Client: The target is the curli assembly protein CsgC from Burkholderiales: MVADVPLQVWLETNANAHPSIVVPYVQSTEEKQIHYELRATNKGHAGTSEVSQSGTISIPAKTPTALSKMSLSTTQDSRCQIDLTLTESGMPANTYHFDCPR

The starting antibody Fv, numbered sequentially along each chain, is: VH: QVELVQSGAEVKKPGESLKISCKGSGYTFTKRGVGWVRQAPGKGLEWMGIILPWFDVIRYSPSFQGQVTISADKSISTAYLQWSSLKASDTAMYYCATSYGNNWQLHYWGQGTLVTVSS VL: DIALTQPASVSGSPGQSITISCTGTSSNIGAYSSISWYQQHPGKAPKLMIYDDSKRPSGVSNRFSGSKSGNTASLTISGLQAEDEADYYCSSFDFKGRQFVFGGGTKLTVL

A model of the two together, with the target as the first chain:
């Protein structure tokens, strides 16, 4: 069994957009089919809110690939966190944590 | 076919502002990125940054972050590169080019816009 | 400061084969990244000659071939012709720097 080569995972953002924009990216050595769950959680005095998206996408080998686009409303009075969970067929899910754009 | 047409040559003085354009046709504008590449006279190609219009995402090369502004107007399939205050060292040829799909690899190039900045 | 390293110049005679190297790191030339090659004649926009390491766009002669091994990509031009005299640039996406990068360029002279 050859050890898996890890996905490269990051978040591109446009905090100057209104509402703010986040786009998760992946880059793989090989073509893969990925299930993603992108979740943004805001915690403030008025309570907790959550926006989520999910989908399945085929990503080409050796190419930075956008998974989805999420619009966020952020405030200075709340704690905001983004979680990205990626699942490859037959593999445990991996969760990646990001700060929301300011 | 895919075509990128850039605005015409510019002659400017240091300190002036400038906004140059790159109009795409023959494809769905929002489905490809538009990258900007600088070439100073007699020098090589330098990647400046890219805008991904579908995602409203802009990524700059660290060398150009804060030096230029990349933007787009999706309603007219046009990307822009702009300076708030030109320097003589901004004298160069500026190319726009499309990415292929969601990747950032440049495939089709505009004809270039020559910018000359001199006093 | 992320850059791909190319020789400044190479030369060959008509009919010969030449190879232009492009050396980087695992973050820009390796298993994660695809390499492109561009030809630029004086006064002209760059033209894509090779993408995805070794593929040719429609209309590009099969005299142009690309390969990649380790952290080095190579462009090979066989059956060298006078019109091949130009500047050649490699390029890739650096996944650590999140930026597209060019090599410094190689001037090909056909003797």
């Amino acid at each position: 069994m050859v050890a898996d080569v890890p996905l490269q995972v990051w978040l591109e953002t446009n905090a100057n957009a209104h509402p703010s924009i986040v786009v998760p990216y992946v880059q793989s050595t090989e073509e893969k089919q990925i299930h993603y769950e992108l979740r943004a959680t805001n915690k403030g005095h008025a309570g907790t809110s959550e926006v989520s998206q999910s989908g399945t996408i085929s990503i080409p080998a050796k190419t930075p690939t956008a998974l989805s686009k999420m619009s966020l409303s952020t405030t200075q009075d709340s704690r905001c966190q983004i979680d990205l969970t990626l699942t490859e067929s037959g593999m445990p899910a991996n969760t990646y944590h990001f700060d929301c754009p300011r | 076919q895919v075509e990128l047409v850039q605005s015409g040559a510019e002659v400017k003085k240091p300190g002036e502002s400038l906004k140059i354009s790159c109009k795409g046709s023959g494809y769905t504008f929002t489905k490809r990125g538009v990258g900007w590449v600088r070439q100073a006279p007699g020098k090589g190609l330098e990647w400046m940054g890219i805008i991904l219009p579908w995602f409203d995402v802009i990524r700059y090369s660290p060398s150009f972050q804060g030096q230029v502004t990349i933007s787009a107007d999706k309603s007219i399939s046009t990307a822009y590169l702009q300076w708030s205050s030109l320097k003589a060292s901004d004298t160069a040829m500026y190319y726009c080019a499309t990415s292929y799909g969601n990747n950032w690899q440049l495939h089709y190039w505009g004809q270039g816009t020559l910018v000359t900045v001199s006093s | 400061d992320i850059a791909l390293t190319q020789p400044a110049s190479v030369s060959g005679s008509p009919g010969q084969s030449i190879t232009i190297s492009c050396t980087g790191t695992s973050s820009n030339i390796g298993a994660y990244s695809s390499i492109s090659w561009y030809q630029q004649h004086p006064g002209k926009a760059p033209k894509l000659m090779i993408y995805d390491d070794s593929k040719r766009p429609s209309g590009v002669s099969n005299r142009f071939s690309g390969s990649k091994s380790g952290n080095t990509a190579s462009l090979t031009i066989s059956g060298l012709q006078a019109e091949d005299e130009a500047d050649y640039y490699c390029s890739s996406f650096d996944f650590k720097g999140r930026q597209f990068v060019f090599g410094g360029g190689t001037k090909l002279t056909v003797l």

Consultant: The structures and binding effects are predicted rather than measured, and may be mistaken.

Client: What does VL F95Y do?

Consultant: It is predicted to be harmless, ranking about level with the start. Either ring rests against the target's Gln8, so the added hydroxyl seems to offer little. The starting design remains the parent, the best so far, on which each mutant is built.

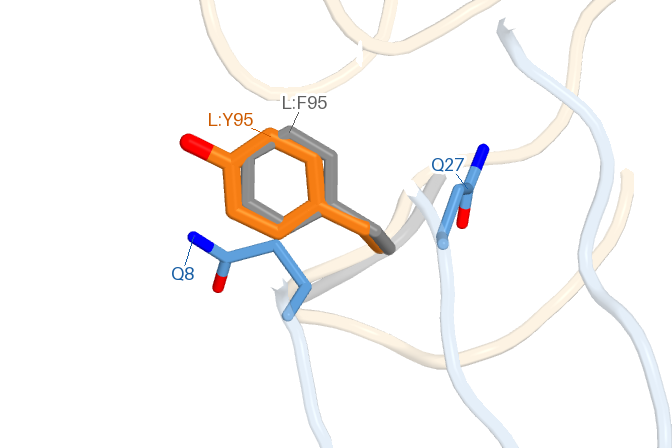
VL F95Y near target Gln8 and Gln27, with the old side chain gray, the new one orange and target residues blue. Each close-up shows one of several predicted models, with close polar atoms joined by dashes; only those that persist from model to model count as bonds in the text.

Client: How about VH V57I?

Consultant: This mutant ranks higher and becomes the parent. VH Val57, in CDR-H2, lies against the target's Glu12 and Val23. Isoleucine keeps both contacts and also reaches target Thr13, so its extra carbon probably fills a little more space against these strands.

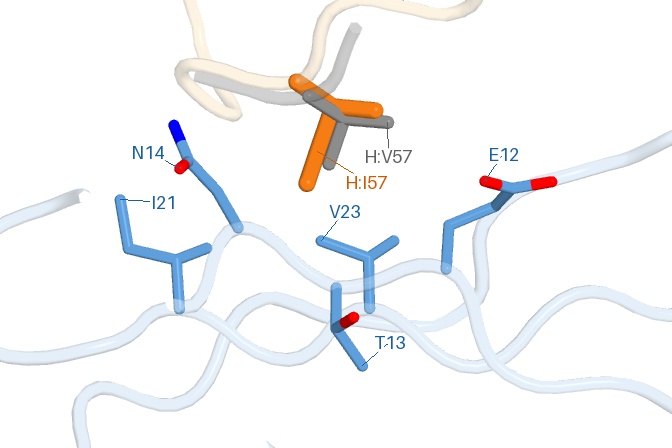
VH V57I beside target Glu12, Thr13 and Val23.

Client: And VH F55T together with VL Y32F?

Consultant: The pair is predicted to impair binding. In the parent, VH Phe55 touches target Val23, Ala66 and Lys69, while VL Tyr32 hydrogen-bonds to target Gln8 and the Pro6 backbone. The mutant cannot be placed reliably. Losing the first residue's ring, the second's hydroxyl, or both could be responsible.

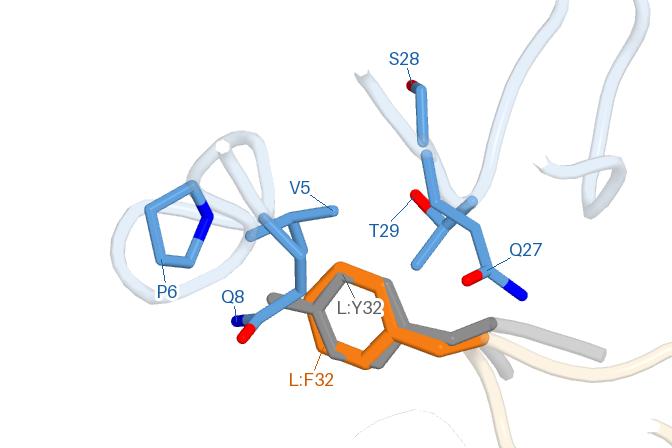
VL Y32F with target Pro6, Gln8, Gln27 and Thr29.

Client: What happens with VL Y32I and VL F93T?

Consultant: That mutant ranks far lower. It gives up the tyrosine lying along target Pro6, Gln8 and Thr29, and the phenylalanine against target Trp10 and Pro64. Smaller, branched side chains may cover these surfaces poorly, but there is no dependable structure, and the two effects cannot be separated.

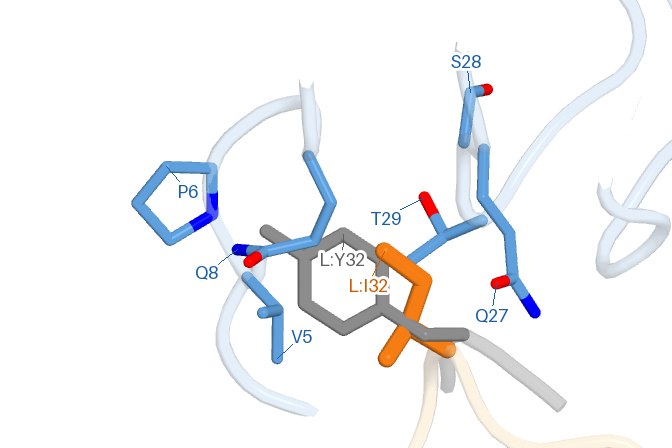
VL Y32I near target Pro6, Gln8 and Thr29.

Client: What about VL S34P?

Consultant: It is predicted to destabilize the complex greatly, leaving the binding geometry uncertain. VL Ser34 only grazes target Lys62 in the parent, so that contact hardly explains it. Proline lacks a backbone NH and restricts the chain, which may distort CDR-L1 near VL Tyr32.

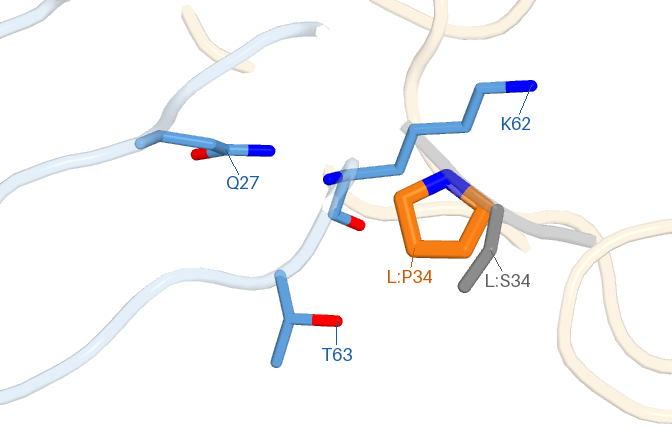
VL S34P laid onto the parent's pose, with target Gln27, Lys62 and Thr63.

Client: How does VL F93I fare?

Consultant: It ranks far below the parent, with no convincing docked arrangement. Isoleucine is still hydrophobic, so greasiness alone seems insufficient. The flat ring of VL Phe93 probably fits the rings of target Trp10 and Pro64 in a way a branched chain cannot.

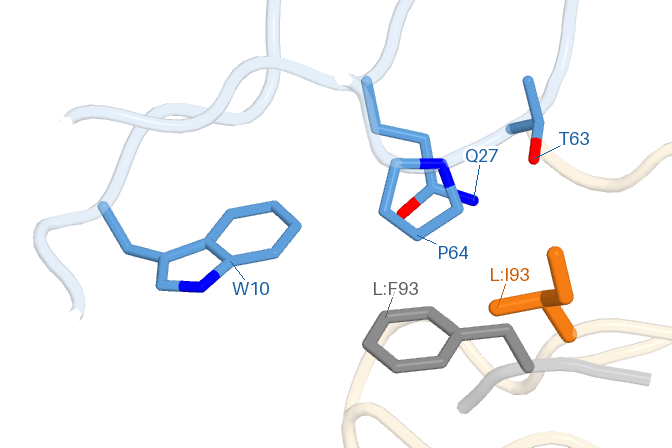
VL F93I beside target Trp10 and Pro64.

Client: And VH I57M with VL F93Y?

Consultant: Together they are predicted to be very harmful. Flexible methionine replaces the isoleucine on target Glu12, Thr13 and Val23, and tyrosine brings a hydroxyl to the ring beside target Trp10 and Pro64. Either might spoil a close fit, but the mutant's contacts are uncertain and neither edit is isolated.

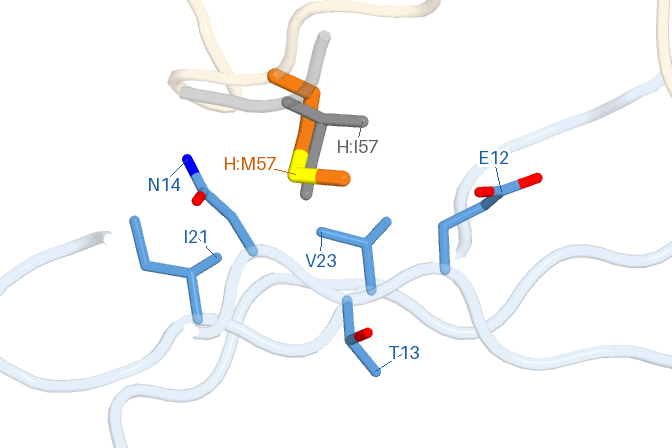
VH I57M near target Glu12, Thr13 and Val23.

Client: What does VL R98G change?

Consultant: It is predicted to impair binding severely, and no trustworthy pose emerges. VL Arg98 lies against target Trp10, and arginine's long chain and flat, charged tip generally suit an aromatic face. Glycine removes that side chain and may also loosen CDR-L3.

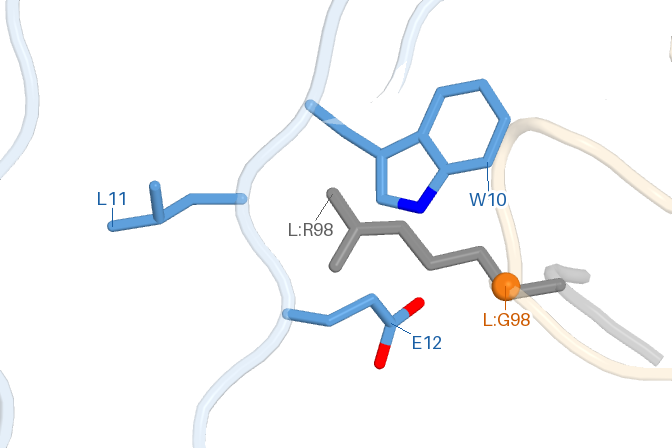
VL R98G with target Trp10, Leu11 and Glu12.

Client: What about VH F55R?

Consultant: This one ranks much lower. VH Phe55 covers target Val23, Ala66 and Lys69. Arginine's placement is unclear, but it would plausibly bring positive charge onto a largely nonpolar patch, next to a lysine that is already positive.

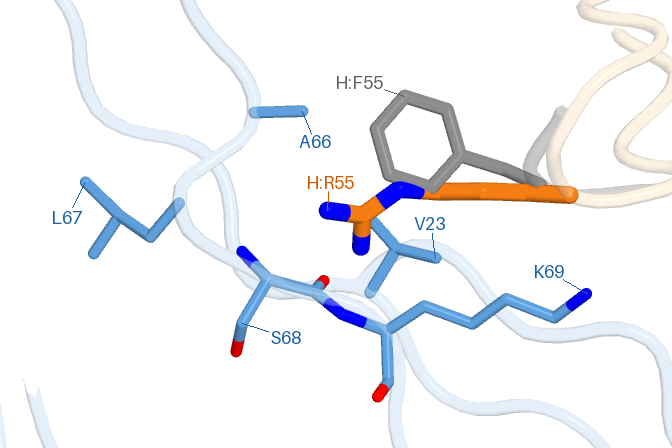
VH F55R overlaid on the parent's pose, near target Val23, Ala66 and Lys69.

Client: How do VH Y100D and VL I35V do together?

Consultant: They are predicted to improve binding, and both pass into the parent. Neither position makes a steady target contact before or after, and VH Trp104 loses its contact with target Tyr25, so the contacts do not explain the gain. An indirect effect on loop shape is possible, from either edit.

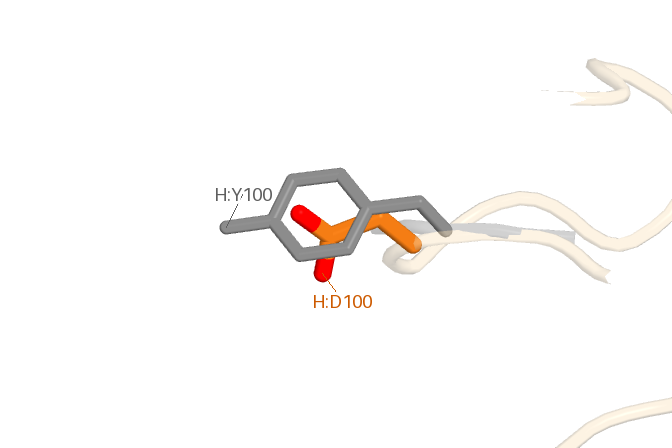
VH Y100D, with no target residue close enough to draw.

Client: And VH D56P?

Consultant: It is predicted to stabilize the complex and is carried forward. Proline keeps the backbone hydrogen bond to target Asn14, but gives up aspartate's contact with target Ile21 and salt bridge to target Lys69. Meanwhile, VH Phe55 loses touch with target Ala66 and gains a backbone hydrogen bond to Lys69, and VL Ser34 bonds to the target's Lys62 backbone. Proline may hold CDR-H2 in a favorable shape that outweighs the lost charge pair.

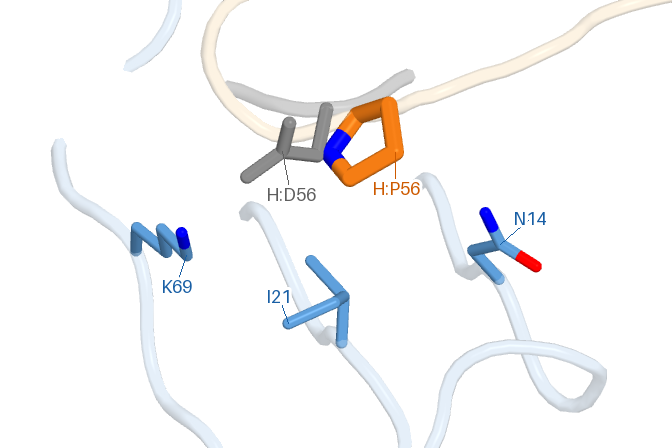
VH D56P beside target Asn14, Ile21 and Lys69.

Client: What is the effect of VH N102H?

Consultant: The mutant ranks lower, so the parent stays. VH Asn102 sits against target Thr63, whereas histidine only brushes Thr63 and nearby Pro60. The bond from VL Ser34 to target Lys62 also disappears. The bulkier ring may fit this target loop less well.

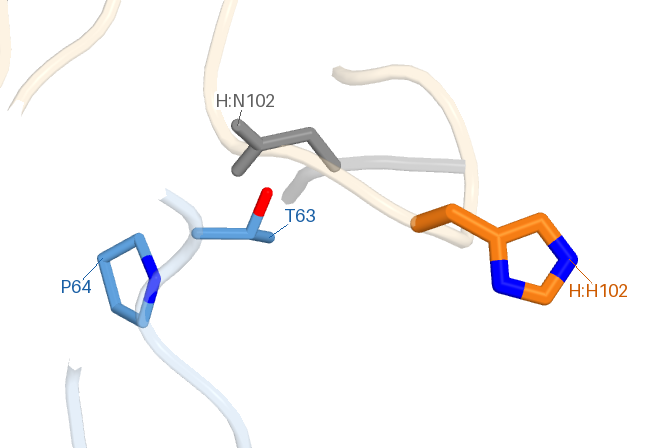
VH N102H near target Thr63 and Pro64.

Client: What about VH W104Y plus VL F100V?

Consultant: The combination is predicted to be helpful and becomes the parent. VH Tyr104 rests on target Pro64, as the tryptophan does, and VL position 100 has no consistent target contact with either side chain. Smaller residues might let the loops settle better, but the contacts reveal neither the cause nor which edit matters.

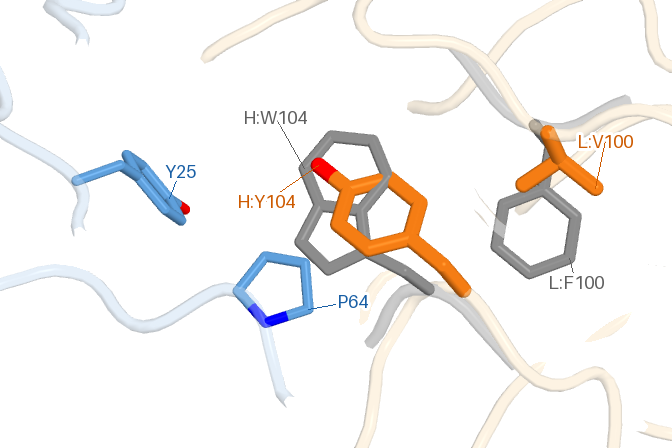
VH W104Y and VL F100V, with target Tyr25 and Pro64.

Client: And VH F55D with VL S34P?

Consultant: That mutant ranks far lower and has no reliable placement. Aspartate replaces the ring covering target Val23, Ala66 and Lys69, while proline removes the hydroxyl that bonds to the target's Lys62 backbone. VL S34P alone is already predicted to be very harmful in an earlier parent, so the aspartate's share is unknown.

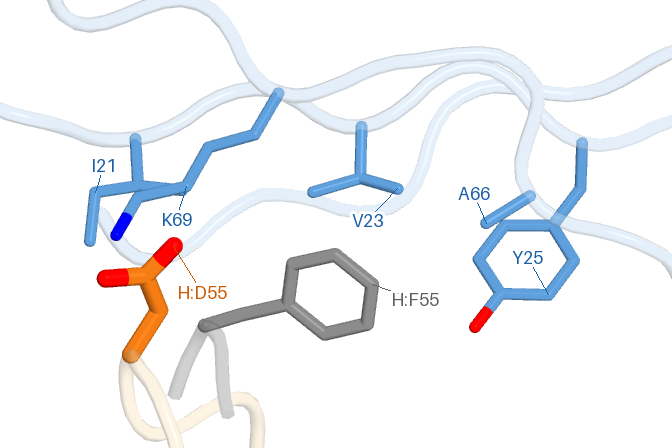
VH F55D superimposed on the parent's pose, near target Val23, Ala66 and Lys69.

Client: How does VL Y32S compare?

Consultant: It is predicted to impair binding sharply. VL Tyr32 spans target Pro6, Gln8, Gln27, Ser28 and Thr29, hydrogen-bonding to Gln8 and the Pro6 backbone. Serine retains only the packing and backbone hydrogen bond with target Gln27, and VL Ala31 loses target Thr29. A hydroxyl apparently cannot do this job without the ring's reach and surface.

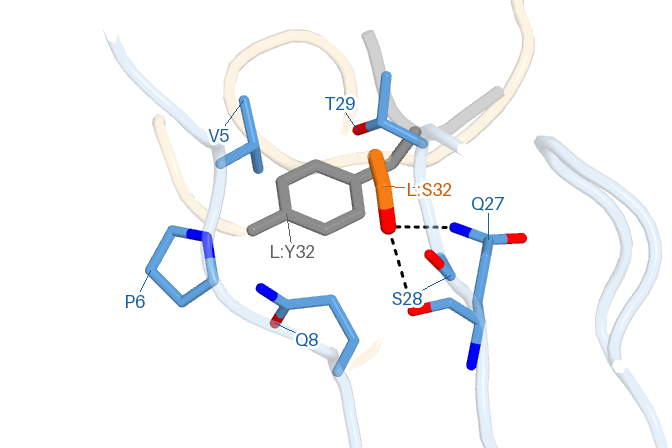
VL Y32S among target Pro6, Gln8, Gln27, Ser28 and Thr29.

Client: Which design ranks highest overall?

Consultant: The one carrying VH D56P, V57I, Y100D and W104Y with VL I35V and F100V. It ranks far above the start, and its interface is predicted with confidence. Its sequence is: VH: QVELVQSGAEVKKPGESLKISCKGSGYTFTKRGVGWVRQAPGKGLEWMGIILPWFPIIRYSPSFQGQVTISADKSISTAYLQWSSLKASDTAMYYCATSDGNNYQLHYWGQGTLVTVSS VL: DIALTQPASVSGSPGQSITISCTGTSSNIGAYSSVSWYQQHPGKAPKLMIYDDSKRPSGVSNRFSGSKSGNTASLTISGLQAEDEADYYCSSFDFKGRQVVFGGGTKLTVL

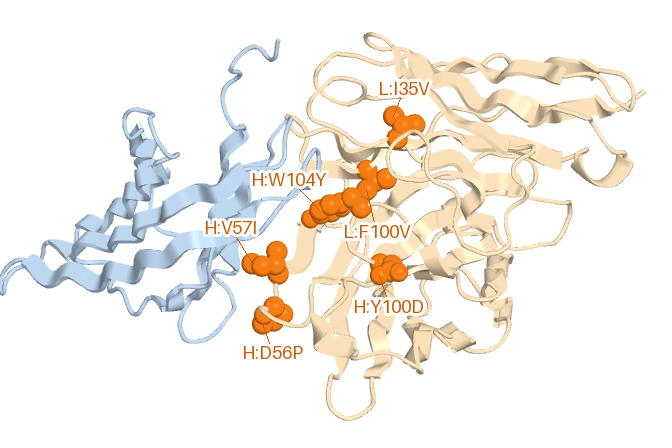
The whole final complex, with the target pale blue, the binder pale orange and side chains that differ from the start as orange spheres.

Client: So what does this target want from a binder?

Consultant: The predictions favor aromatic anchors: VL Tyr32 packing and hydrogen-bonding around target Pro6, Gln8 and Gln27, VL Phe93 against target Trp10 and Pro64, and VH Phe55 over target Val23, Ala66 and Lys69. They also favor VL Arg98 on target Trp10, while VL position 95 accepts phenylalanine or tyrosine.

Around these, they prefer rigid VH Pro56 and hydrophobic VH Ile57 along the target strand from Glu12 to Asn14, and small, polar VH Asn102 and VL Ser34 at target Thr63 and Lys62. The final model also has VH Tyr104 on target Pro64, and salt bridges from VH Arg59 to target Glu12 and VL Asp53 to target Lys62, though no mutant tests those bridges.

The predictions argue against shrinking the anchors, placing arginine at VH 55 or histidine at VH 102, stripping the side chain from VL 98, and putting proline at VL 34.